Q: What is the target?

A: It is PTS sugar transporter subunit IIA from an unclassified Gemella, possibly just one domain. The site combines helices, strands and loops, with hydrophobic side chains among charged ones.

Q: The binder is a nanobody, numbered sequentially rather than by an antibody scheme.

Target: MIVDILKVNKTENIEGVYREVADYLHTNKILADKCVFFEELKHREELGSIKIYDDVYLPHILSENILKNIILRVDGYREKVLFILIGNADEEVRSKIFRIITKLLDRNFIEELFRYSKQEFEEKIKII

Starting design: QVKLQESGGGLVQPGGSLRLSCASSVPIFSTYTMGWYRQAPGKQRELVAGISPDGSTNYADSVKGRFTISRDDAKNTVFLQMNSLTTEDTAVYYCNAWTFPNFNISFYWGQGTQVTVSS

Predicted structure:
């Protein structure tokens, strides 16, 4: 599972964040098709809110369009955004994601998670 | 669509007790983890207590031995019994339900109920 951070640039809305993330993931061969990605995010949002808090977005997808499992923190946006993108979800991956979500429901953990350096962020997610 | 409604908050003296209720609009306890969270003025929202579909419970260290989470499946209601209250327990208390079937994470929050511990 890849654990990474993307700093977005001059992004005024969540759709702009999605575009920068899609470009990054596609360029790094993590995402097969950007248009499918936007469709999958839209579909997920139609099923219910992706906000864990009013100011924290947790966009998440399980899809063959995701070539490598990744947890991506977004820096440089006014609200906190954490992507959970899974292409292959065996029992170990499902258990890991369950534990991560359980911790994200504690706001103190979210605040700490977004203050970490990239190395600290990667280490913290990996030991969960 | 799940709707959560908290009740039972109020003003109470230090050392007193309160019981919070969270009613769900539909039966969800077999698949959802239920929880109580709180947010004090100027602080972040934090976990207080949780109850899993299998009935297992967990508590924040600051409330262990004083607070008890429980549920009544027939009434679709989760409770938080709060004993030996101190001023540090003053907060808005929120009910939460979340689940993770087929990687479709669903979250629901109630609107909150105020608990004020004051002499």
């Amino acid at each position: 599972m890849i654990v990474d951070i993307l700093k977005v640039n001059k992004t005024e809305n969540i759709e702009g964040v999605y575009r920068e993330v899609a470009d990054y993931l596609h360029t790094n061969k993590i995402l097969a098709d950007k248009c499918v990605f936007f469709e999958e995010l839209k579909h997920r949002e139609e099923l219910g809110s992706i906000k864990i808090y009013d100011d924290v977005y947790l966009p998440h997808i399980l899809s063959e369009n995701i070539l490598k499992n990744i947890i991506l923190r977004v820096d440089g946006y006014r609200e906190k955004v954490l992507f959970i993108l899974i292409g292959n979800a065996d029992e170990e991956v499902r258990s890991k994601i369950f534990r991560i979500i359980t911790k994200l429901l504690d706001r103190n953990f979210i605040e700490e998670l977004f203050r970490y350096s990239k190395q600290e962020f990667e280490e913290k997610i990996k030991i969960i | 669509q799940v709707k959560l409604q908290e009740s039972g908050g109020g003003l109470v003296q230090p050392g007193g007790s309160l019981r919070l209720s969270c009613a769900s609009s539909v039966p969800i306890f077999s698949t959802y983890t239920m929880g109580w969270y709180r947010q004090a003025p100027g602080k972040q929202r934090e976990l207080v207590a949780g109850i899993s579909p299998d009935g297992s419970t967990n508590y924040a260290d600051s409330v262990k031995g004083r607070f008890t989470i429980s549920r009544d499946d027939a009434k679709n209601t989760v409770f938080l019994q709060m004993n030996s209250l101190t001023t540090e327990d003053t907060a808005v208390y929120y009910c939460n339900a979340w689940t993770f079937p087929n990687f479709n994470i669903s979250f629901y929050w109630g609107q909150g109920t105020q608990v004020t511990v004051s002499s």

How does it sit?

A: Its CDR3 loop lays Trp98, Phe100, Phe103, Ile105 and Phe107 against the target, helped by the framework. All structures and binding effects here are inferred by computation, not observed. Each mutant is compared with the reference, the best design so far.

Q: What does p.Asn102Glu do in CDR3?

A: It is predicted to be tolerated, and the reference stays. Neither side chain holds a lasting target contact, which may explain why the added charge matters little.

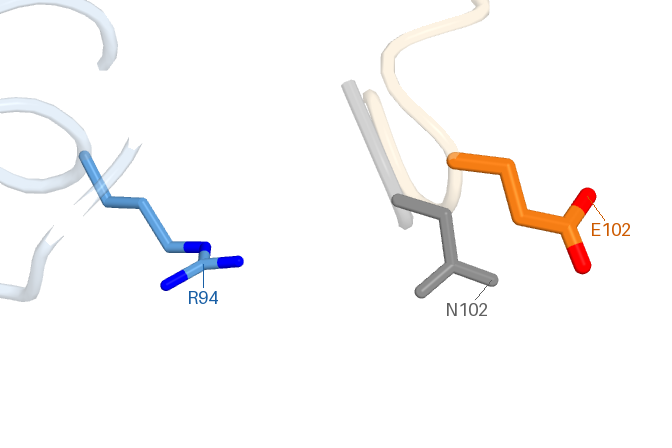
p.Asn102Glu near target Arg94, with the old side chain gray, the new one orange and target residues blue. Dashes in these pictures mark polar contacts in a single prediction; the text counts only contacts that most of the models share.

Q: And p.Asn102Ile with p.Phe103Tyr, both in CDR3?

A: The pair is predicted to be damaging, leaving no reliable placement. Binder Phe103 nestles among target His60, Ile61, Leu62, Ile84, Ile86 and Ile97. A hydroxyl may suit that greasy pocket poorly, though Ile102 could also contribute.

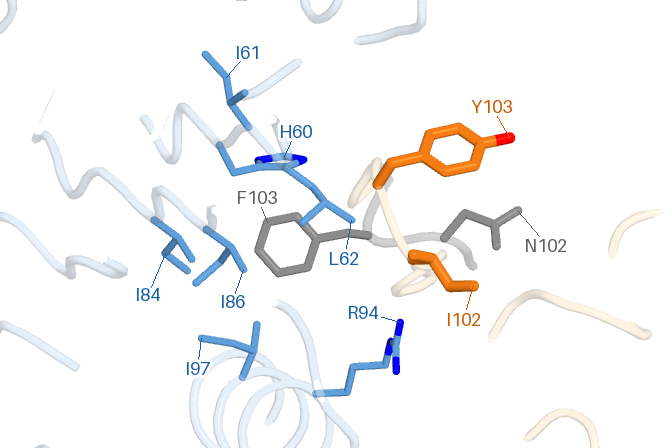
p.Phe103Tyr and p.Asn102Ile with target His60, Ile61, Leu62, Ile84, Ile86 and Ile97.

Q: What about p.Asn96Thr, at the base of CDR3?

A: Computed binding goes down, and the docking becomes uncertain. Binder Asn96 only grazes target Leu105, so contacts offer little explanation.

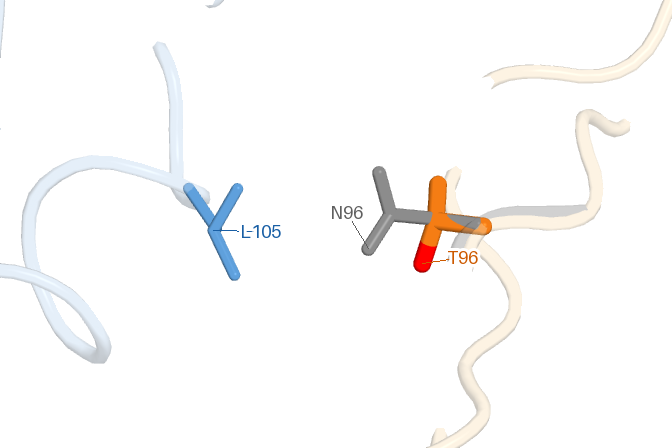
p.Asn96Thr, overlaid on the earlier design's pose, with target Leu105.

Q: How do p.Ser52Ile in CDR2 and p.Asn104Ala in CDR3 fare?

A: The modelled interface improves greatly, making this the reference. Binder Ile52 reaches target Phe98, which serine did not hold, while Ala104 settles against target Arg44 and Leu47, which asparagine only brushed. Framework Tyr37 and Leu47 gain hydrogen bonds to target Thr102 and Asp106, respectively, although some contacts go, including binder Trp109's hydrogen bond. Better hydrophobic fit is plausible, but neither substitution can be credited alone.

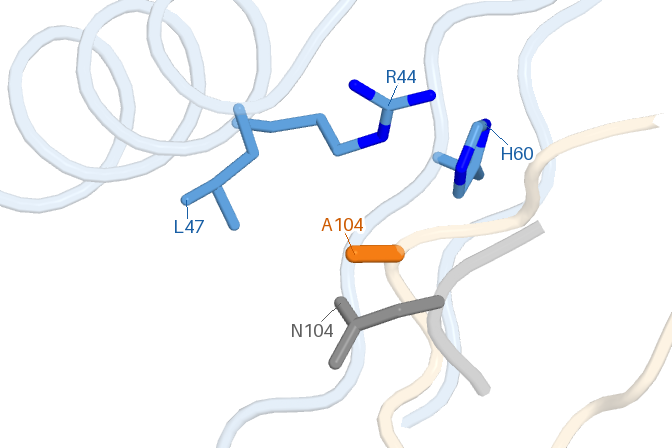
p.Asn104Ala with target Arg44, Leu47 and His60.

Q: What follows from p.Pro53Ser in CDR2 with p.Ile105Phe in CDR3?

A: They are predicted to diminish binding sharply. Binder Phe105 keeps isoleucine's contacts with target His60 and Ile101, adding a backbone hydrogen bond to target Arg44. However, Ser53 loses proline's contact with target Phe98, and binder Ile52 lets go too. Uncovering that ring may be the cost.

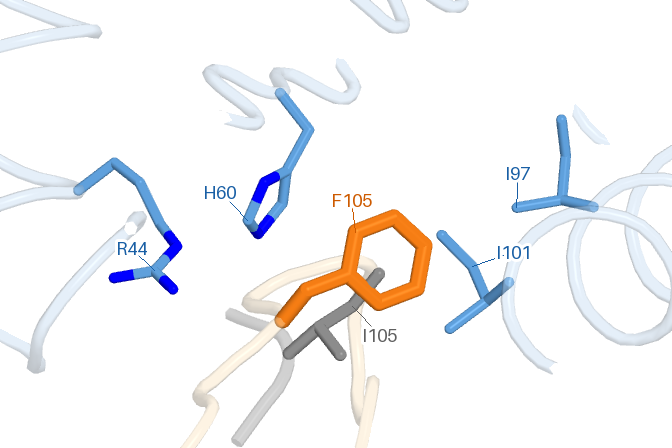
p.Ile105Phe with target Arg44, His60, Ile97 and Ile101.

Q: And p.Gly50Pro in CDR2?

A: The modelled interface deteriorates badly. Proline presses on target Thr102, which glycine only skimmed, while framework Tyr37 and Leu47 lose their hold on that residue. Its rigid ring probably crowds them away.

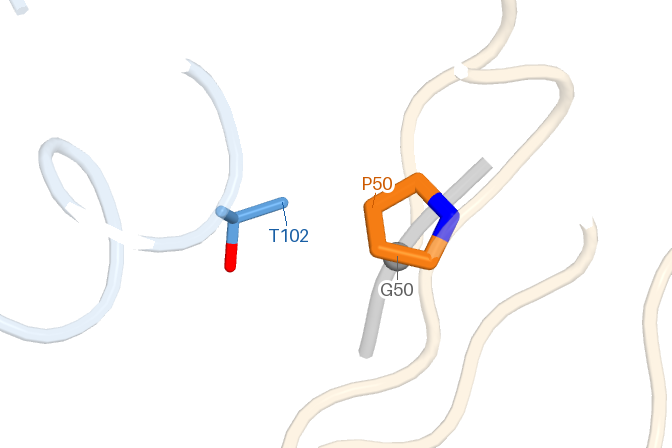
p.Gly50Pro with target Thr102.

Q: What of p.Asp54Phe in CDR2 with p.Phe107Met in CDR3?

A: Computed binding goes down. Binder Phe54 finds no stable partner, where aspartate brushed target Ser95. Binder Phe107 spans target Ile52, Ile101 and Leu105, but methionine retains only Leu105, suggesting that a broad ring fills this space better.

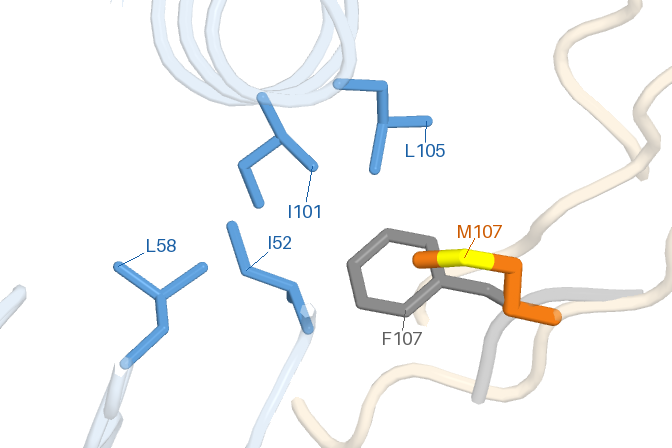
p.Phe107Met with target Ile52, Leu58, Ile101 and Leu105.

Q: How about p.Trp98Pro with p.Phe100Leu in CDR3?

A: They are predicted to be severely damaging, with no dependable binding arrangement. In the reference, these aromatic residues together cover target Ile97, Phe98 and Ile101. Both replacements are smaller, and proline may also distort the loop.

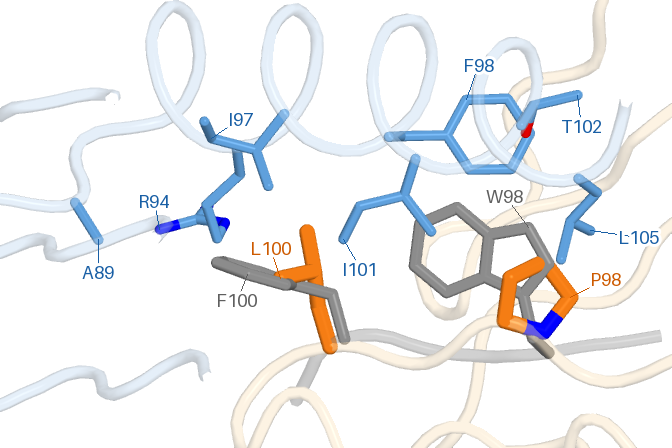
p.Trp98Pro and p.Phe100Leu with target Ile97, Phe98, Ile101 and nearby residues.

Q: And p.Thr33Lys in CDR1 with p.Phe100Trp in CDR3?

A: Computed binding goes down steeply, and the nanobody cannot be placed with confidence. Binder Thr33 lies at the edge of target Phe98 and Thr102, and Phe100 rests on target Ile97 and Phe98. Lysine's length and charge, tryptophan's bulk, or both may be too much there.

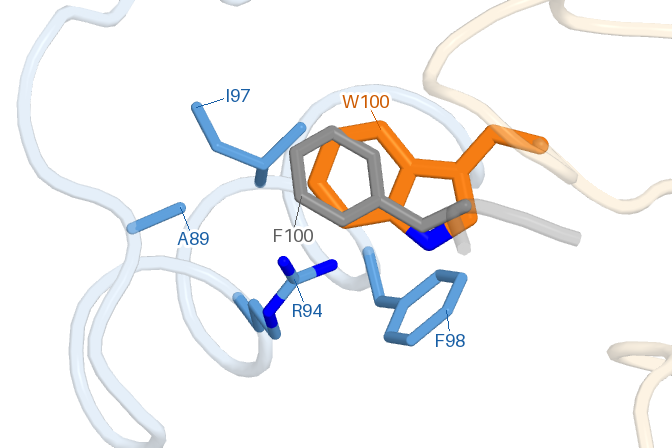
p.Phe100Trp with target Ala89, Arg94, Ile97 and Phe98.

Q: What do p.Thr31Gln in CDR1 and p.Pro101Leu in CDR3 do?

A: They are predicted to diminish binding. Binder Gln31 skims target Phe98 just as threonine did, while Leu101 loses proline's faint contact with target Arg94. Binder Phe100 also leaves target Phe98, so proline may help shape the loop.

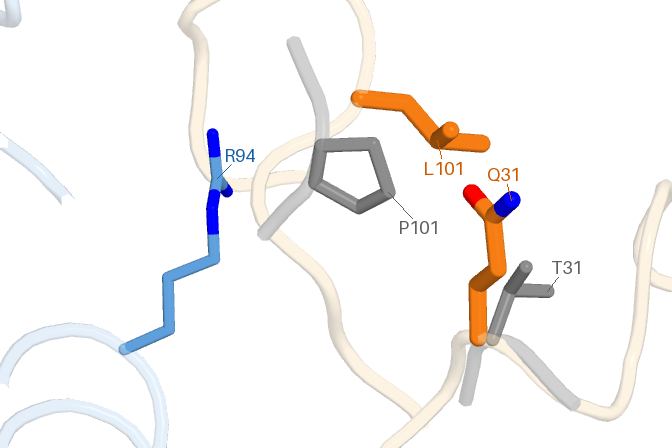
p.Thr31Gln and p.Pro101Leu with target Arg94.

Q: What about p.Pro53Trp alone in CDR2?

A: The modelled interface deteriorates. Tryptophan keeps proline's contact with target Phe98 and adds target Glu91, so lost contacts are no explanation. Proline's compact, rigid shape may suit this loop better.

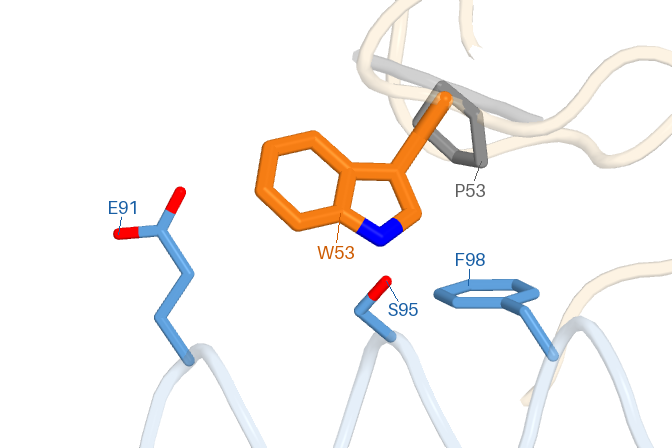
p.Pro53Trp with target Glu91, Ser95 and Phe98.

Q: And p.Ala104Phe with p.Ile105Leu in CDR3?

A: The combination is predicted to be damaging. Binder Phe104 still meets target Arg44 and Leu47, and Leu105 still meets target His60 and Ile101. Binder Trp98 gains contacts, but the framework hydrogen bonds to target Thr102 and Asp106 disappear, perhaps because the reshaped loop shifts the nanobody.

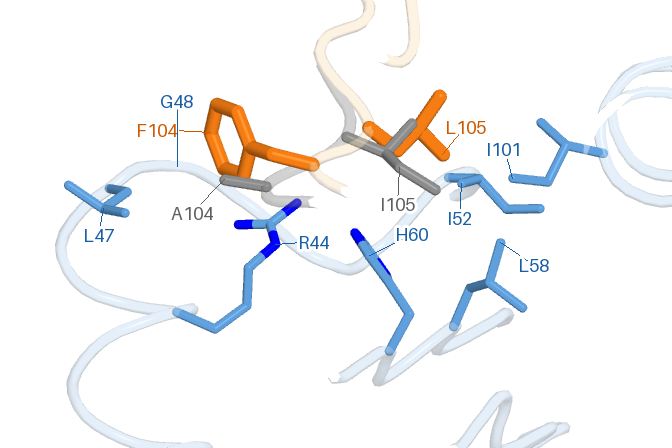
p.Ile105Leu and p.Ala104Phe with target Arg44, Leu47, His60, Ile101 and nearby residues.

Q: How does p.Ser106Lys fare in CDR3?

A: It is predicted to boost binding and joins the reference. Neither serine nor lysine keeps a target contact, but binder Phe103 regains contact with target Ile84. Any benefit seems indirect.

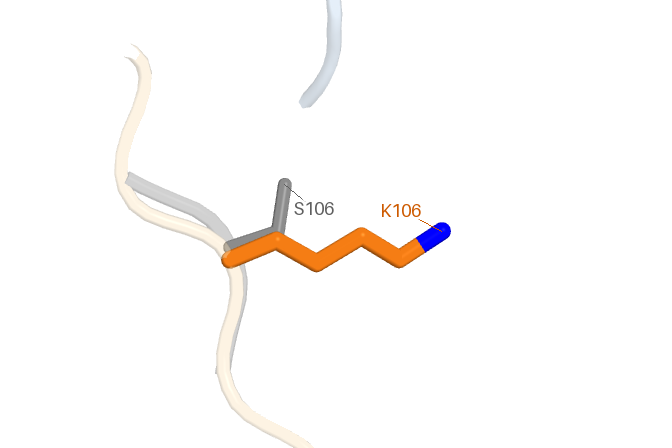
p.Ser106Lys, with no target residue close enough to draw.

Q: And p.Thr33Ser in CDR1 with p.Phe100Met in CDR3?

A: The pair is predicted to be advantageous and is carried forward. The partners stay the same: target Phe98 for binder Ser33, and target Arg94, Ile97 and Phe98 for Met100. Smaller serine or flexible methionine may fit more comfortably, but their effects cannot be separated.

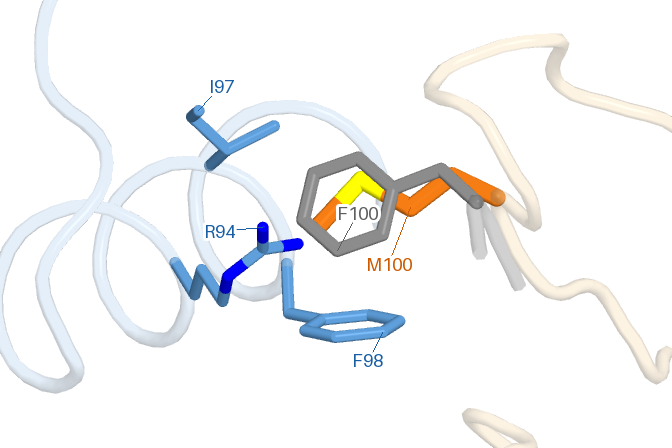
p.Phe100Met with target Arg94, Ile97 and Phe98.

Q: What about p.Ser33Met in CDR1 with p.Pro53Tyr in CDR2?

A: Computed binding goes down markedly. Both still touch target Phe98, and tyrosine adds a hydrogen bond to target Glu91. Yet binder Met100 loses target Arg94, and Ile105 loses a backbone hydrogen bond to target Arg44. Extra bulk around target Phe98 may displace CDR3.

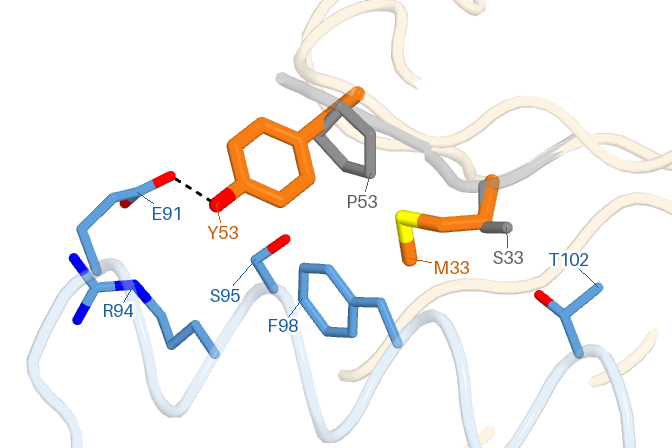
p.Pro53Tyr and p.Ser33Met with target Glu91, Arg94, Ser95, Phe98 and Thr102.

Q: And p.Ile105Gln in CDR3?

A: It is predicted to be highly damaging. Glutamine abandons target His60 and Ile101 for target Arg44, Leu47 and Gly48, and binder Phe103 loses target Ile61, Leu62 and Ile86. A polar side chain apparently cannot anchor the loop here.

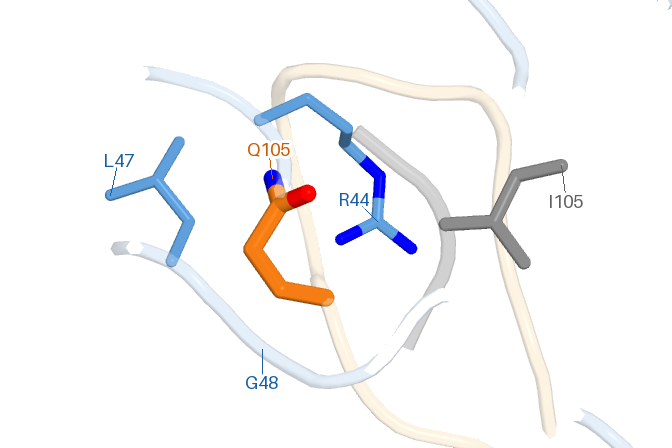
p.Ile105Gln, with the old binder overlaid on the new pose, beside target Arg44, Leu47 and Gly48.

Q: Which design is best overall?

A: The one carrying p.Thr33Ser, p.Ser52Ile, p.Phe100Met, p.Asn104Ala and p.Ser106Lys. Its interface is confidently modelled, and its predicted binding is far better than the starting design's.

Final design: QVKLQESGGGLVQPGGSLRLSCASSVPIFSTYSMGWYRQAPGKQRELVAGIIPDGSTNYADSVKGRFTISRDDAKNTVFLQMNSLTTEDTAVYYCNAWTMPNFAIKFYWGQGTQVTVSS

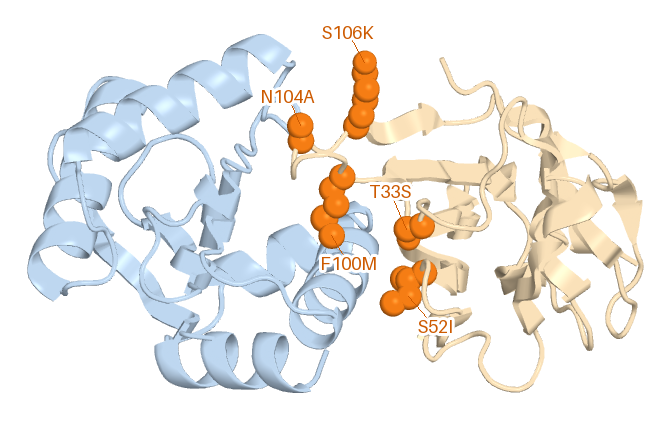
The final complex, with the target pale blue, the binder pale orange and side chains differing from the start as orange spheres.

Q: What does this target want from a binder?

A: The predictions favor a hydrophobic CDR3: Phe103 in the pocket around target Ile61, Leu62 and Ile86, Ile105 against target His60 and Ile101, and Phe107 across target Ile52, Ile101 and Leu105. Around target Phe98, they favor the binder's aromatic Trp98, flexible Met100, small Ser33, aliphatic Ile52 and compact Pro53. They also favor small residues at binder positions 50 and 104, lysine at 106, and intact framework hydrogen bonds to target Thr102 and Asp106.

They disfavor proline at binder position 50, threonine at 96, tryptophan at 53 and glutamine at 105. Evidence against bulk at 33 or 104, or a hydroxyl at 103, is weaker because it comes from paired substitutions. Overall, a new contact brings little predicted benefit when established anchors are lost.